# Reading a nanobody interface on a GIY-YIG nuclease family protein

The starting design is a 112-residue nanobody modelled against a GIY-YIG nuclease family protein from Eggerthellaceae, possibly a single domain of it. All structures and binding outcomes here come from computation, and none has been measured.

Target: MDKSRRSQLKREALSFKPRMGVVRFLCKETGERFLVAAPNVEARVNRVRLQVETGTMRNKRFEELWRRCGEEGFEVSVAEELEYADGVEDYTDELDILLQICLERDGGAQRL

Starting design: EVQLVESGGGLVQAGGSLRLSCVASGISIKGLTLAWYRQPPGNERDWVATILPRGAVRADSVKGRFTVSRDNAKNTLYLQMNSLEPEDTATYYCWDYNNKIWGQGTLVTVSS

Predicted complex (target, then binder):
């Protein structure tokens, strides 16, 4: 089975499309909101946990709050969901625009 | 000089349809990122939909009812509005992300 065939089979196994969109992290203690766009919302939340745990989180204010308040100190939700379109495999541009829109609507929120 | 001119607004009964047009001059819209916004009476501008070179995104409030599209040959951005509700009453504006230009707006009034 060649490399292209294997990749196709993996994509078909993922036909149960994960939720895609902009994730919102709200610190319950301070009211601060952090937004990030992701092609897989659940995977991005898992990655955020790992990034804080390993010290690789780039947003240092978020890292500080997460360490202080814990995950249970945050509300995690989807601010906007992005629908899949036929024939599109890369949603980077769409997700970037959707994130920009979400940040404009919530003037106090920052990028994660 | 780059200009965007909206048209197609008017008075329509709830449940009806309208198609708005935004004709660009001074630039080609091919490959640009363009959007529709709307401003209800007495309220701030709200995002409606954005078209990118290879896709589109819509606000949750208009999914299933509104469709954004472009016709490069006519240099025109469209907003097809179906199943209109009184809450859709607003002045509709087109926006060019690349040149940072708003159109002048076209009024849509939806009567109950």
């Amino acid at each position: 089975m060649d490399k292209s065939r294997r990749s196709q089979l993996k994509r078909e196994a993922l036909s149960f499309k994960p939720r895609m969109g902009v994730v919102r992290f709200l610190c319950k203690e301070t009211g601060e909101r952090f937004l990030v766009a992701a092609p897989n919302v659940e995977a991005r939340v898992n990655r955020v946990r790992l990034q804080v745990e390993t010290g690789t989180m780039r947003n240092k204010r978020f890292e500080e709050l997460w360490r202080r308040c814990g995950e249970e100190g945050f509300e995690v939700s989807v601010a906007e969901e992005l629908e899949y379109a036929d024939g599109v495999e890369d949603y980077t541009d769409e997700l970037d625009i959707l994130l920009q829109i979400c940040l404009e609507r919530d003037g106090g929120a920052q990028r994660l | 000089e780059v200009q965007l001119v909206e048209s197609g607004g008017g008075l329509v009964q709830a449940g009806g349809s309208l198609r708005l047009s935004c004709v660009a001059s001074g630039i080609s819209i091919k490959g640009l990122t363009l959007a529709w916004y709307r401003q209800p009476p007495g309220n701030e501008r709200d995002w409606v939909a954005t078209i990118l070179p290879r896709g589109a995104v819509r606000a949750d409030s208009v999914k299933g009812r509104f469709t954004v599209s472009r016709d490069n040959a006519k240099n025109t951005l469209y907003l097809q509005m179906n199943s209109l509700e009184p809450e859709d009453t607003a002045t509709y504006y087109c926006w060019d992300y690349n040149n940072k230009i708003w159109g002048q707006g076209t009024l849509v009034t939806v009567s109950s």

Numbering is sequential along each chain, with no antibody scheme applied.

The nanobody lies across a target helix and the neighboring strand. On the helix, its CDR2 residues T50 and L52 and CDR3 residue Y97 pack against target I97. Binder V57 meets target L82 and E94, and framework W47 covers target L98 and I101. Binder R54 and R58 form salt bridges to target D93 and E83, while binder Y37 hydrogen-bonds to target E104.

Every mutation is in the binder. Each mutant is built on the running best and compared with it, beginning with the starting design.

## T50L, G55D and Y97F

How do two CDR2 mutations fare alongside one in CDR3?

Result: The mutant comes out far behind in the prediction, with no reliable pose. Binder T50 and Y97 had packed against target I97, and G55 had grazed target E94. An aspartate there might be repelled, but the three effects cannot be separated.

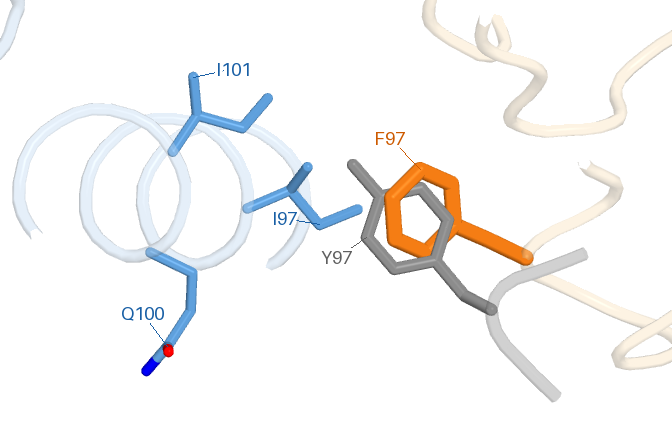
Y97F near target I97, Q100 and I101, with the old side chain gray, the new one orange and target residues blue. The close-ups each come from a single predicted structure, whose polar contacts are dashed; the text counts only contacts that most of the models share.

## T50I, R54W and Y97W

What follows from placing isoleucine and two tryptophans in these loops?

Result: This combination falls far behind in the prediction and cannot be placed confidently. It removes the arginine paired with target D93 and enlarges two side chains resting on target I97. Lost charge or crowding could be responsible.

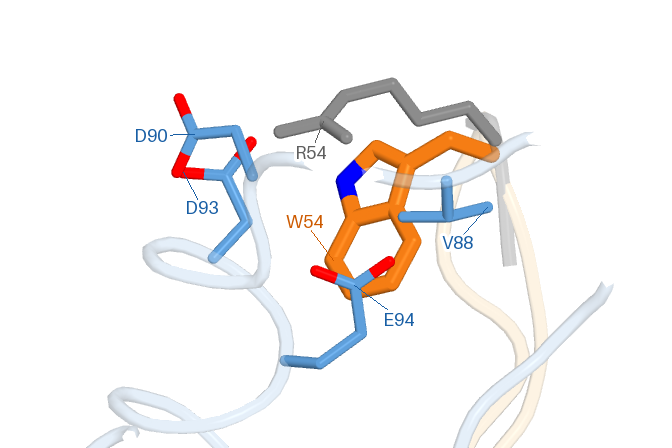
R54W laid onto the earlier pose, near target V88, D90, D93 and E94.

## T33D

What does an aspartate do in CDR1?

Result: The prediction puts it far behind, without a settled pose. Binder T33 only brushed target I97. A negative charge probably suits neither that hydrophobic side chain nor the acidic surface around it.

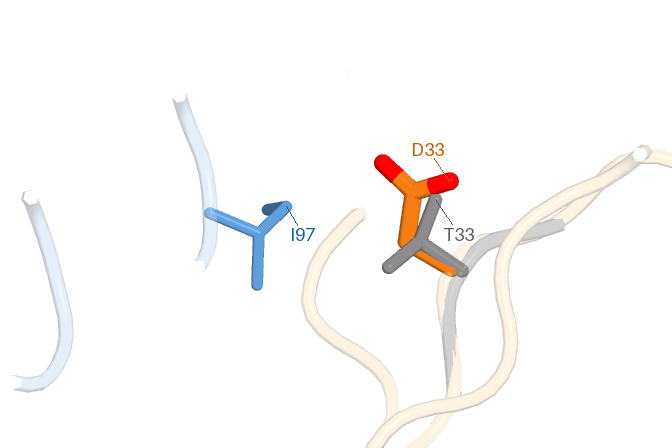
T33D overlaid on the earlier pose beside target I97.

## A56K

How does a lysine at this CDR2 position compare?

Result: It comes out behind in the prediction. Binder A56 had no steady target contact, and the mutant's pose is uncertain, so the contacts offer no explanation.

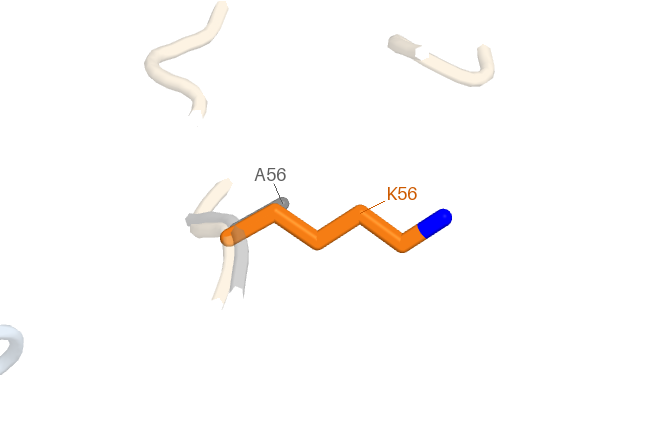
A56K on the earlier pose, with no target residue close enough to draw.

## L52G, R58K and Y97R

What happens when CDR2 takes glycine and lysine, and CDR3 takes arginine?

Result: The mutant is about level in the prediction, and the starting design stays. Binder G52 gives up leucine's packing on target D93, E94 and I97, and K58 loses the bridge to target E83. However, binder R97 packs on target Q100 and bridges to E104, while binder V57 gains target I97 and L98. Gains and losses may cancel.

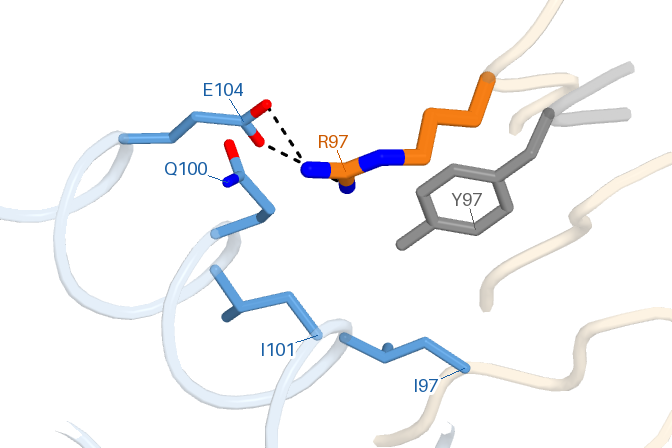
Y97R with target I97, Q100, I101 and E104.

## L32Q, V57L and Y97R

How does one mutation in each CDR play out?

Result: The trio comes out ahead in the prediction and becomes the running best. In CDR2, L57 packs on target E94, I97 and L98, where valine met L82 and E94. Binder R97 trades packing on target I97 for a salt bridge to E104. Binder position 32 has no steady contact before or after. The packing and charge pairing both plausibly help, though this mutant isolates neither.

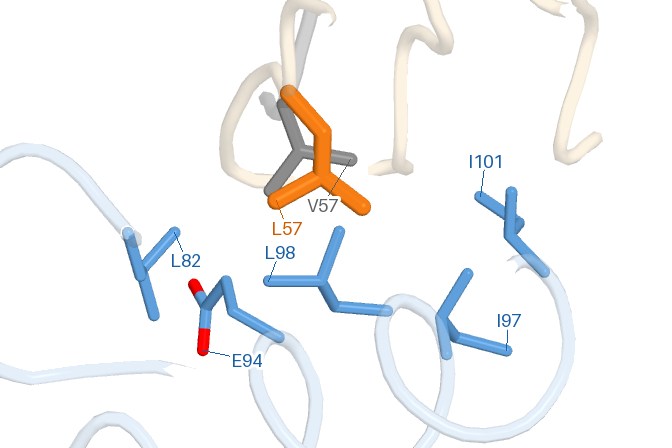
V57L among target L82, E94, I97, L98 and I101.

## L52K

What comes of exchanging this CDR2 leucine for lysine?

Result: It lands far behind in the prediction, with no dependable pose. Binder L52 had packed on target I97. Despite the acids nearby, a charged group may sit poorly against that isoleucine.

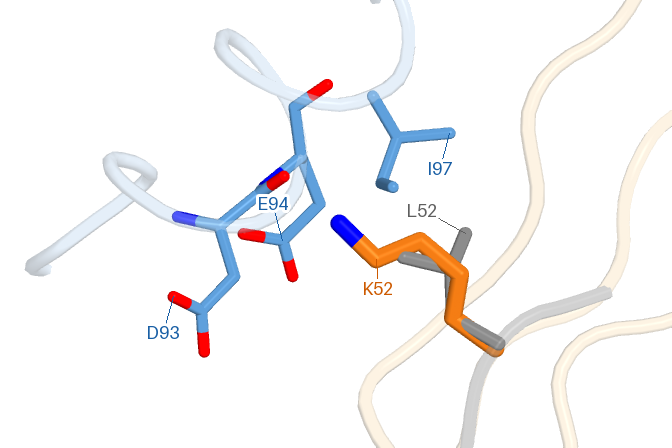
L52K laid onto the earlier pose near target D93, E94 and I97.

## L52P, R54Q and L57S

How does CDR2 respond to proline, glutamine and serine together?

Result: In the prediction this mutant is far behind, and its placement is unresolved. Both binder leucines had packed on target I97, while R54 only grazed target E94. Serine offers little hydrophobic surface and proline could distort the loop, but no single cause is established.

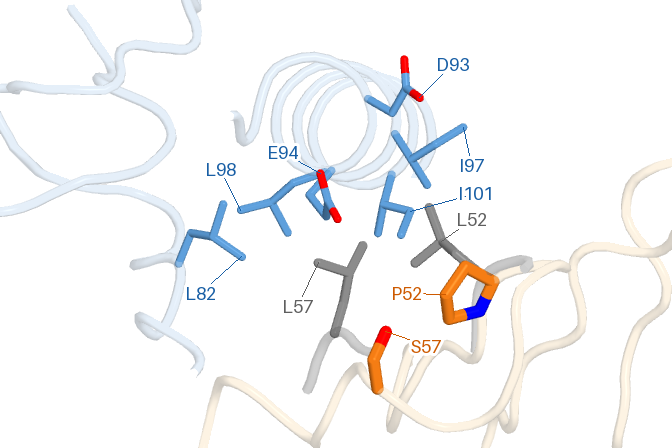
L57S and L52P on the earlier pose, with target D93, E94, I97 and L98.

## L57W

What does tryptophan do at this CDR2 position?

Result: Tryptophan comes out far behind in the prediction and yields no trustworthy pose. Binder L57 had nestled against target E94, I97 and L98. The broad, rigid ring is probably too large for that space.

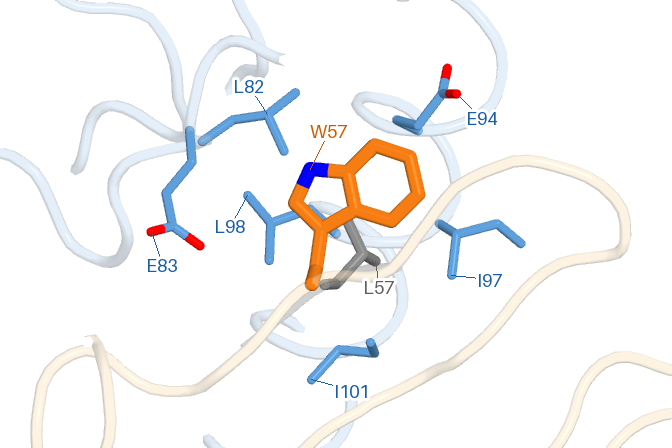
L57W overlaid on the earlier pose among target L82, E94, I97 and L98.

## R58Q

How does glutamine compare with arginine in CDR2?

Result: The prediction leaves it far behind, with the pose in doubt. Binder R58 formed a salt bridge with target E83. Neutral glutamine cannot, which suggests that this pairing helps anchor the nanobody.

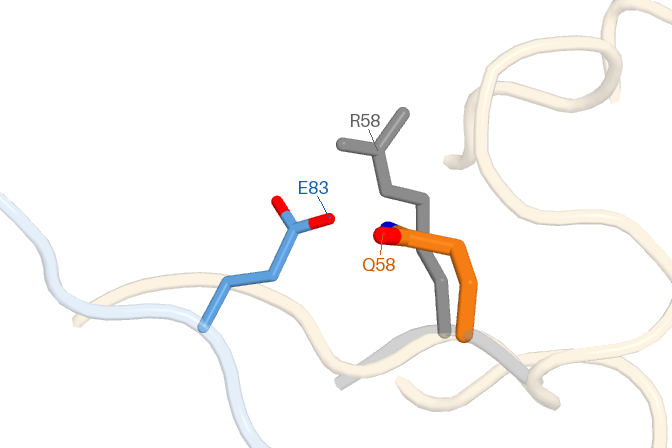
R58Q beside target E83.

## R97G

What is the effect of glycine at this CDR3 position?

Result: Glycine comes out behind in the prediction. The bridge to target E104 disappears, and binder L52 also stops packing on target I97. The arginine appears to help, perhaps partly by steadying the interface nearby.

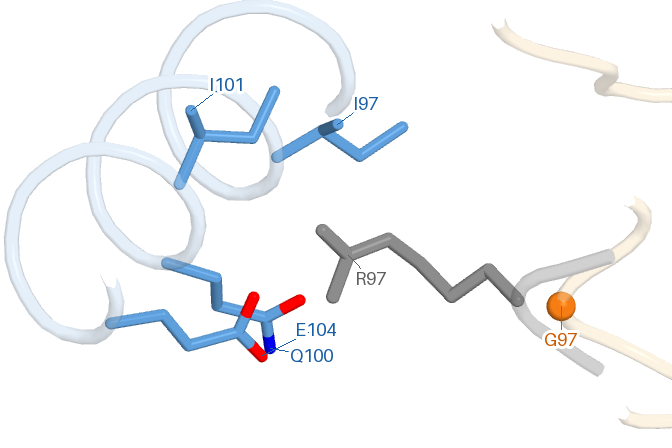
R97G with target I97, Q100, I101 and E104.

## L57N

How does asparagine fare in place of this CDR2 leucine?

Result: It finishes far behind in the prediction. The pose shifts, and binder N57 hydrogen-bonds to target E80 instead of packing on the helix. Binder R54 gains contacts with target V88 and E94, but W47 leaves target L98 and I101. The new contacts apparently cannot replace the hydrophobic packing.

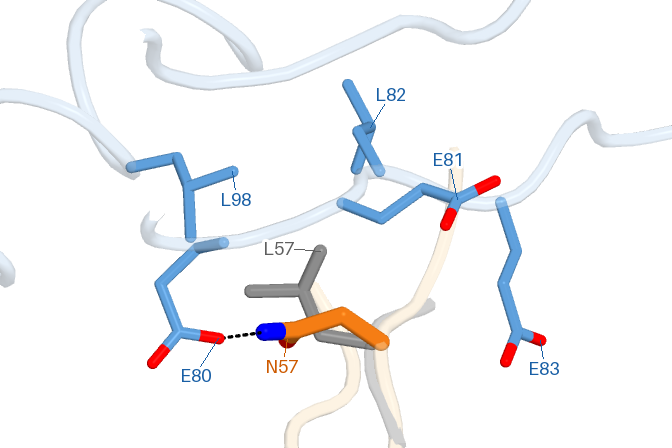
L57N near target E80, L82 and L98, with the old binder laid onto the new pose.

## T33I

What does isoleucine do in CDR1?

Result: Isoleucine comes out ahead in the prediction and joins the running best. Binder T33 had no steady contact in the preceding design, whereas I33 packs on target I97, although binder L52 loses that contact. Together with T33D, this suggests a preference for a nonpolar side chain here.

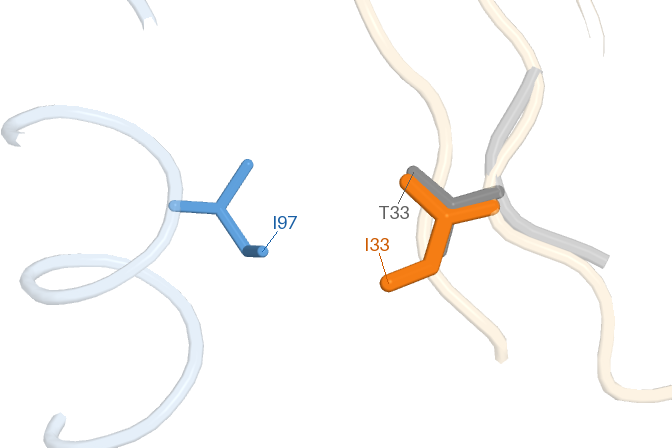
T33I beside target I97.

## L52I, L57R and R58Y

How do isoleucine, arginine and tyrosine fare together in CDR2?

Result: They come out far behind in the prediction, with no clear pose. Binder L52 had packed on target D93 and E94. The other mutations replace the leucine against target I97 and L98 with a charge and remove the arginine paired with target E83. Either could be costly.

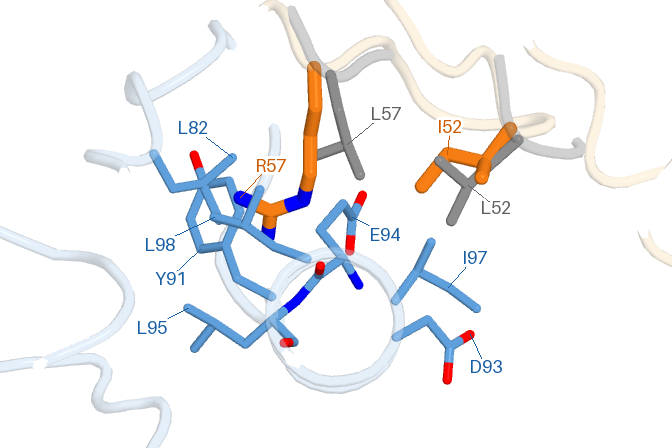
L57R and L52I on the earlier pose, near target D93, E94, I97 and L98.

## A56K

How does this CDR2 lysine compare on the current running best?

Result: This time it comes out ahead in the prediction and is carried forward. Alanine made no steady contact, and K56 only skims target L82, which explains little. Positive charge may complement the acidic site, but the same mutation fell behind on the starting design, so any benefit seems to depend on context.

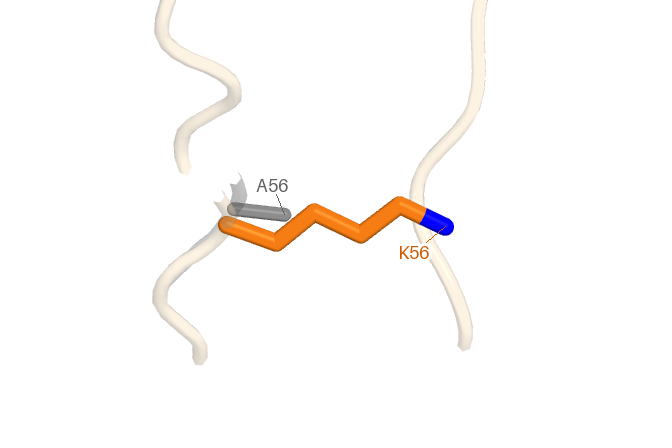
A56K, with no target residue near enough to be shown.

## L57V

What happens when this CDR2 position returns to valine?

Result: The reversal drops far behind in the prediction. Binder V57 keeps target L98 but loses E94 and I97. Binder R54 gains a bridge to target E94, while L52 loses target D93 and D60 loses its hydrogen bond to target E80. Leucine's extra reach appears to matter.

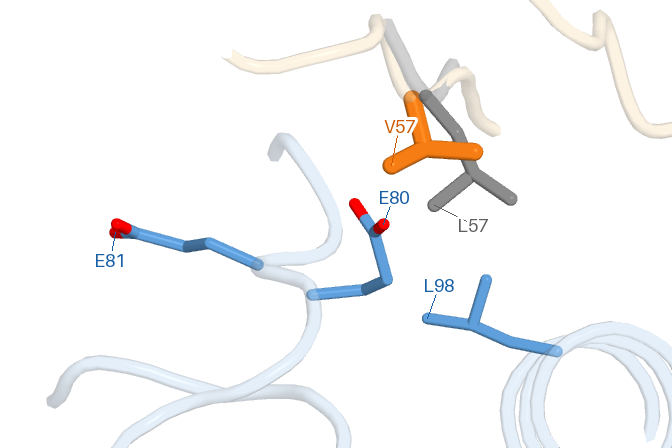
L57V near target E80, E81 and L98, with the old binder laid onto the new pose.

## T50F, L57V and R97H

How does that valine fare with phenylalanine in CDR2 and histidine in CDR3?

Result: The set is far behind in the prediction. In a shifted pose, binder F50 packs on target I101, which threonine only brushed, but W47 loses target L98 and I101. Binder V57 meets target L82 and L98, missing I97. Binder H97 lacks arginine's hydrogen bond to target Q100 and bridge to E104. L57V was costly alone, so the other mutations' shares are unclear.

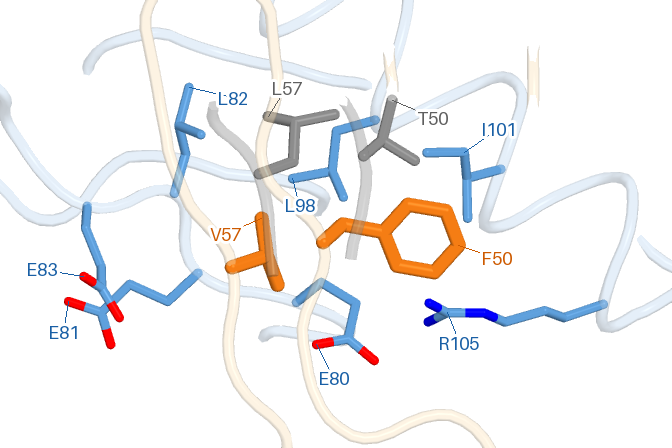
L57V and T50F with target E80, L82, L98, I101 and R105.

## L52Y, L57F and R97Y

What do three aromatic side chains do across CDR2 and CDR3?

Result: The mutant comes out far behind in the prediction, lacking a credible pose. Rings replace both leucines on target I97 and the arginine bonded to target Q100 and E104. Crowding and lost charge pairing are both possible causes.

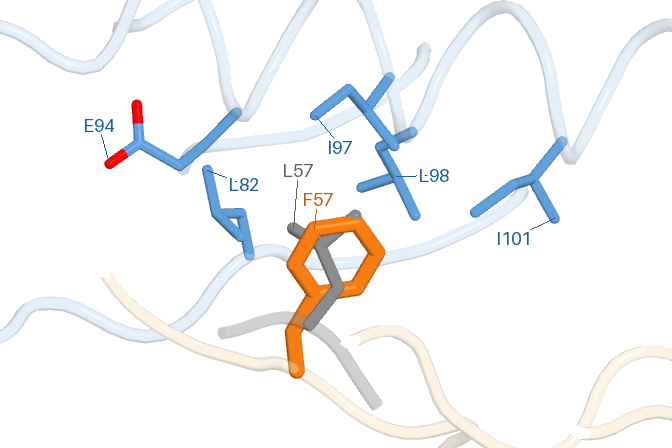
L57F among target L82, E94, I97, L98 and I101.

## R58K

How does lysine compare with this CDR2 arginine?

Result: Lysine ends up behind in the prediction. It loses the bridge to target E83 and only grazes target E80. Its smaller setback than glutamine's, on a different background, suggests that charge helps but arginine's reach and shape also count.

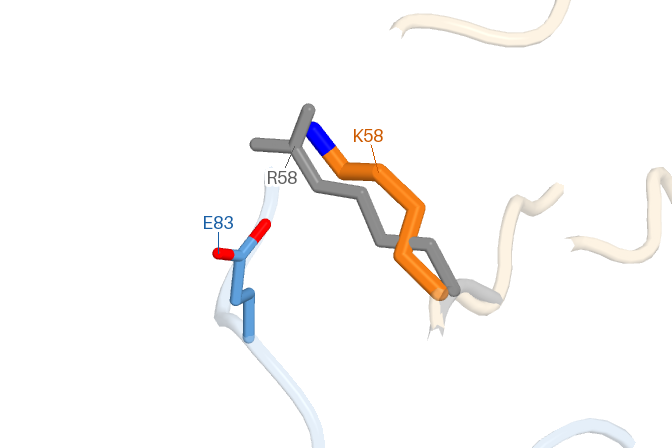
R58K beside target E83.

## What this target wants from a binder

The overall best carries L32Q, T33I, A56K, V57L and Y97R. It comes out far ahead of the starting design in the prediction, with a confidently modelled interface.

Final design: EVQLVESGGGLVQAGGSLRLSCVASGISIKGQILAWYRQPPGNERDWVATILPRGKLRADSVKGRFTVSRDNAKNTLYLQMNSLEPEDTATYYCWDRNNKIWGQGTLVTVSS

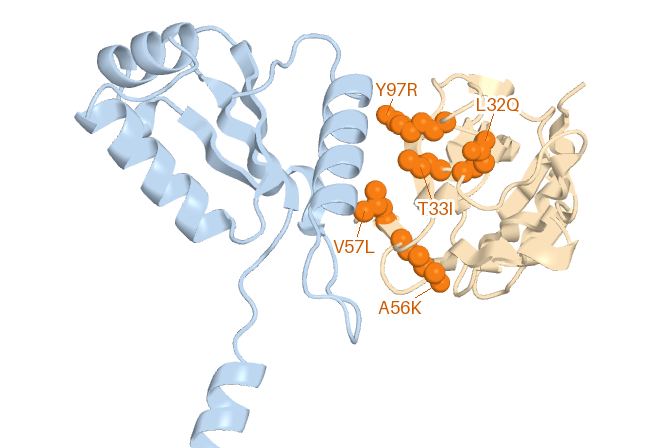
The final complex, with the target pale blue, the binder pale orange and side chains that differ from the start as orange spheres.

The predictions favor closely fitted hydrophobic packing on the target helix. Binder I33, L52 and L57 converge on target I97, and binder L57 and W47 cover target L98, with W47 also reaching I101. Position 57 is especially selective: leucine beats shorter valine, polar asparagine and bulky tryptophan.

Around this patch, the predictions favor arginines paired with target acids: binder R58 with E83, and binder R97 with E104, plus a hydrogen bond to Q100. Framework D60 and K63 add contacts at target E80, E81 and E83, but were never varied. Binder K56 is favored only in the later background, and Q32 has no demonstrated role.

The predictions argue against aspartate at binder position 33, lysine at 52, and replacing either paired arginine. Mutants with several new aromatic rings also fare poorly, though their individual effects remain unresolved.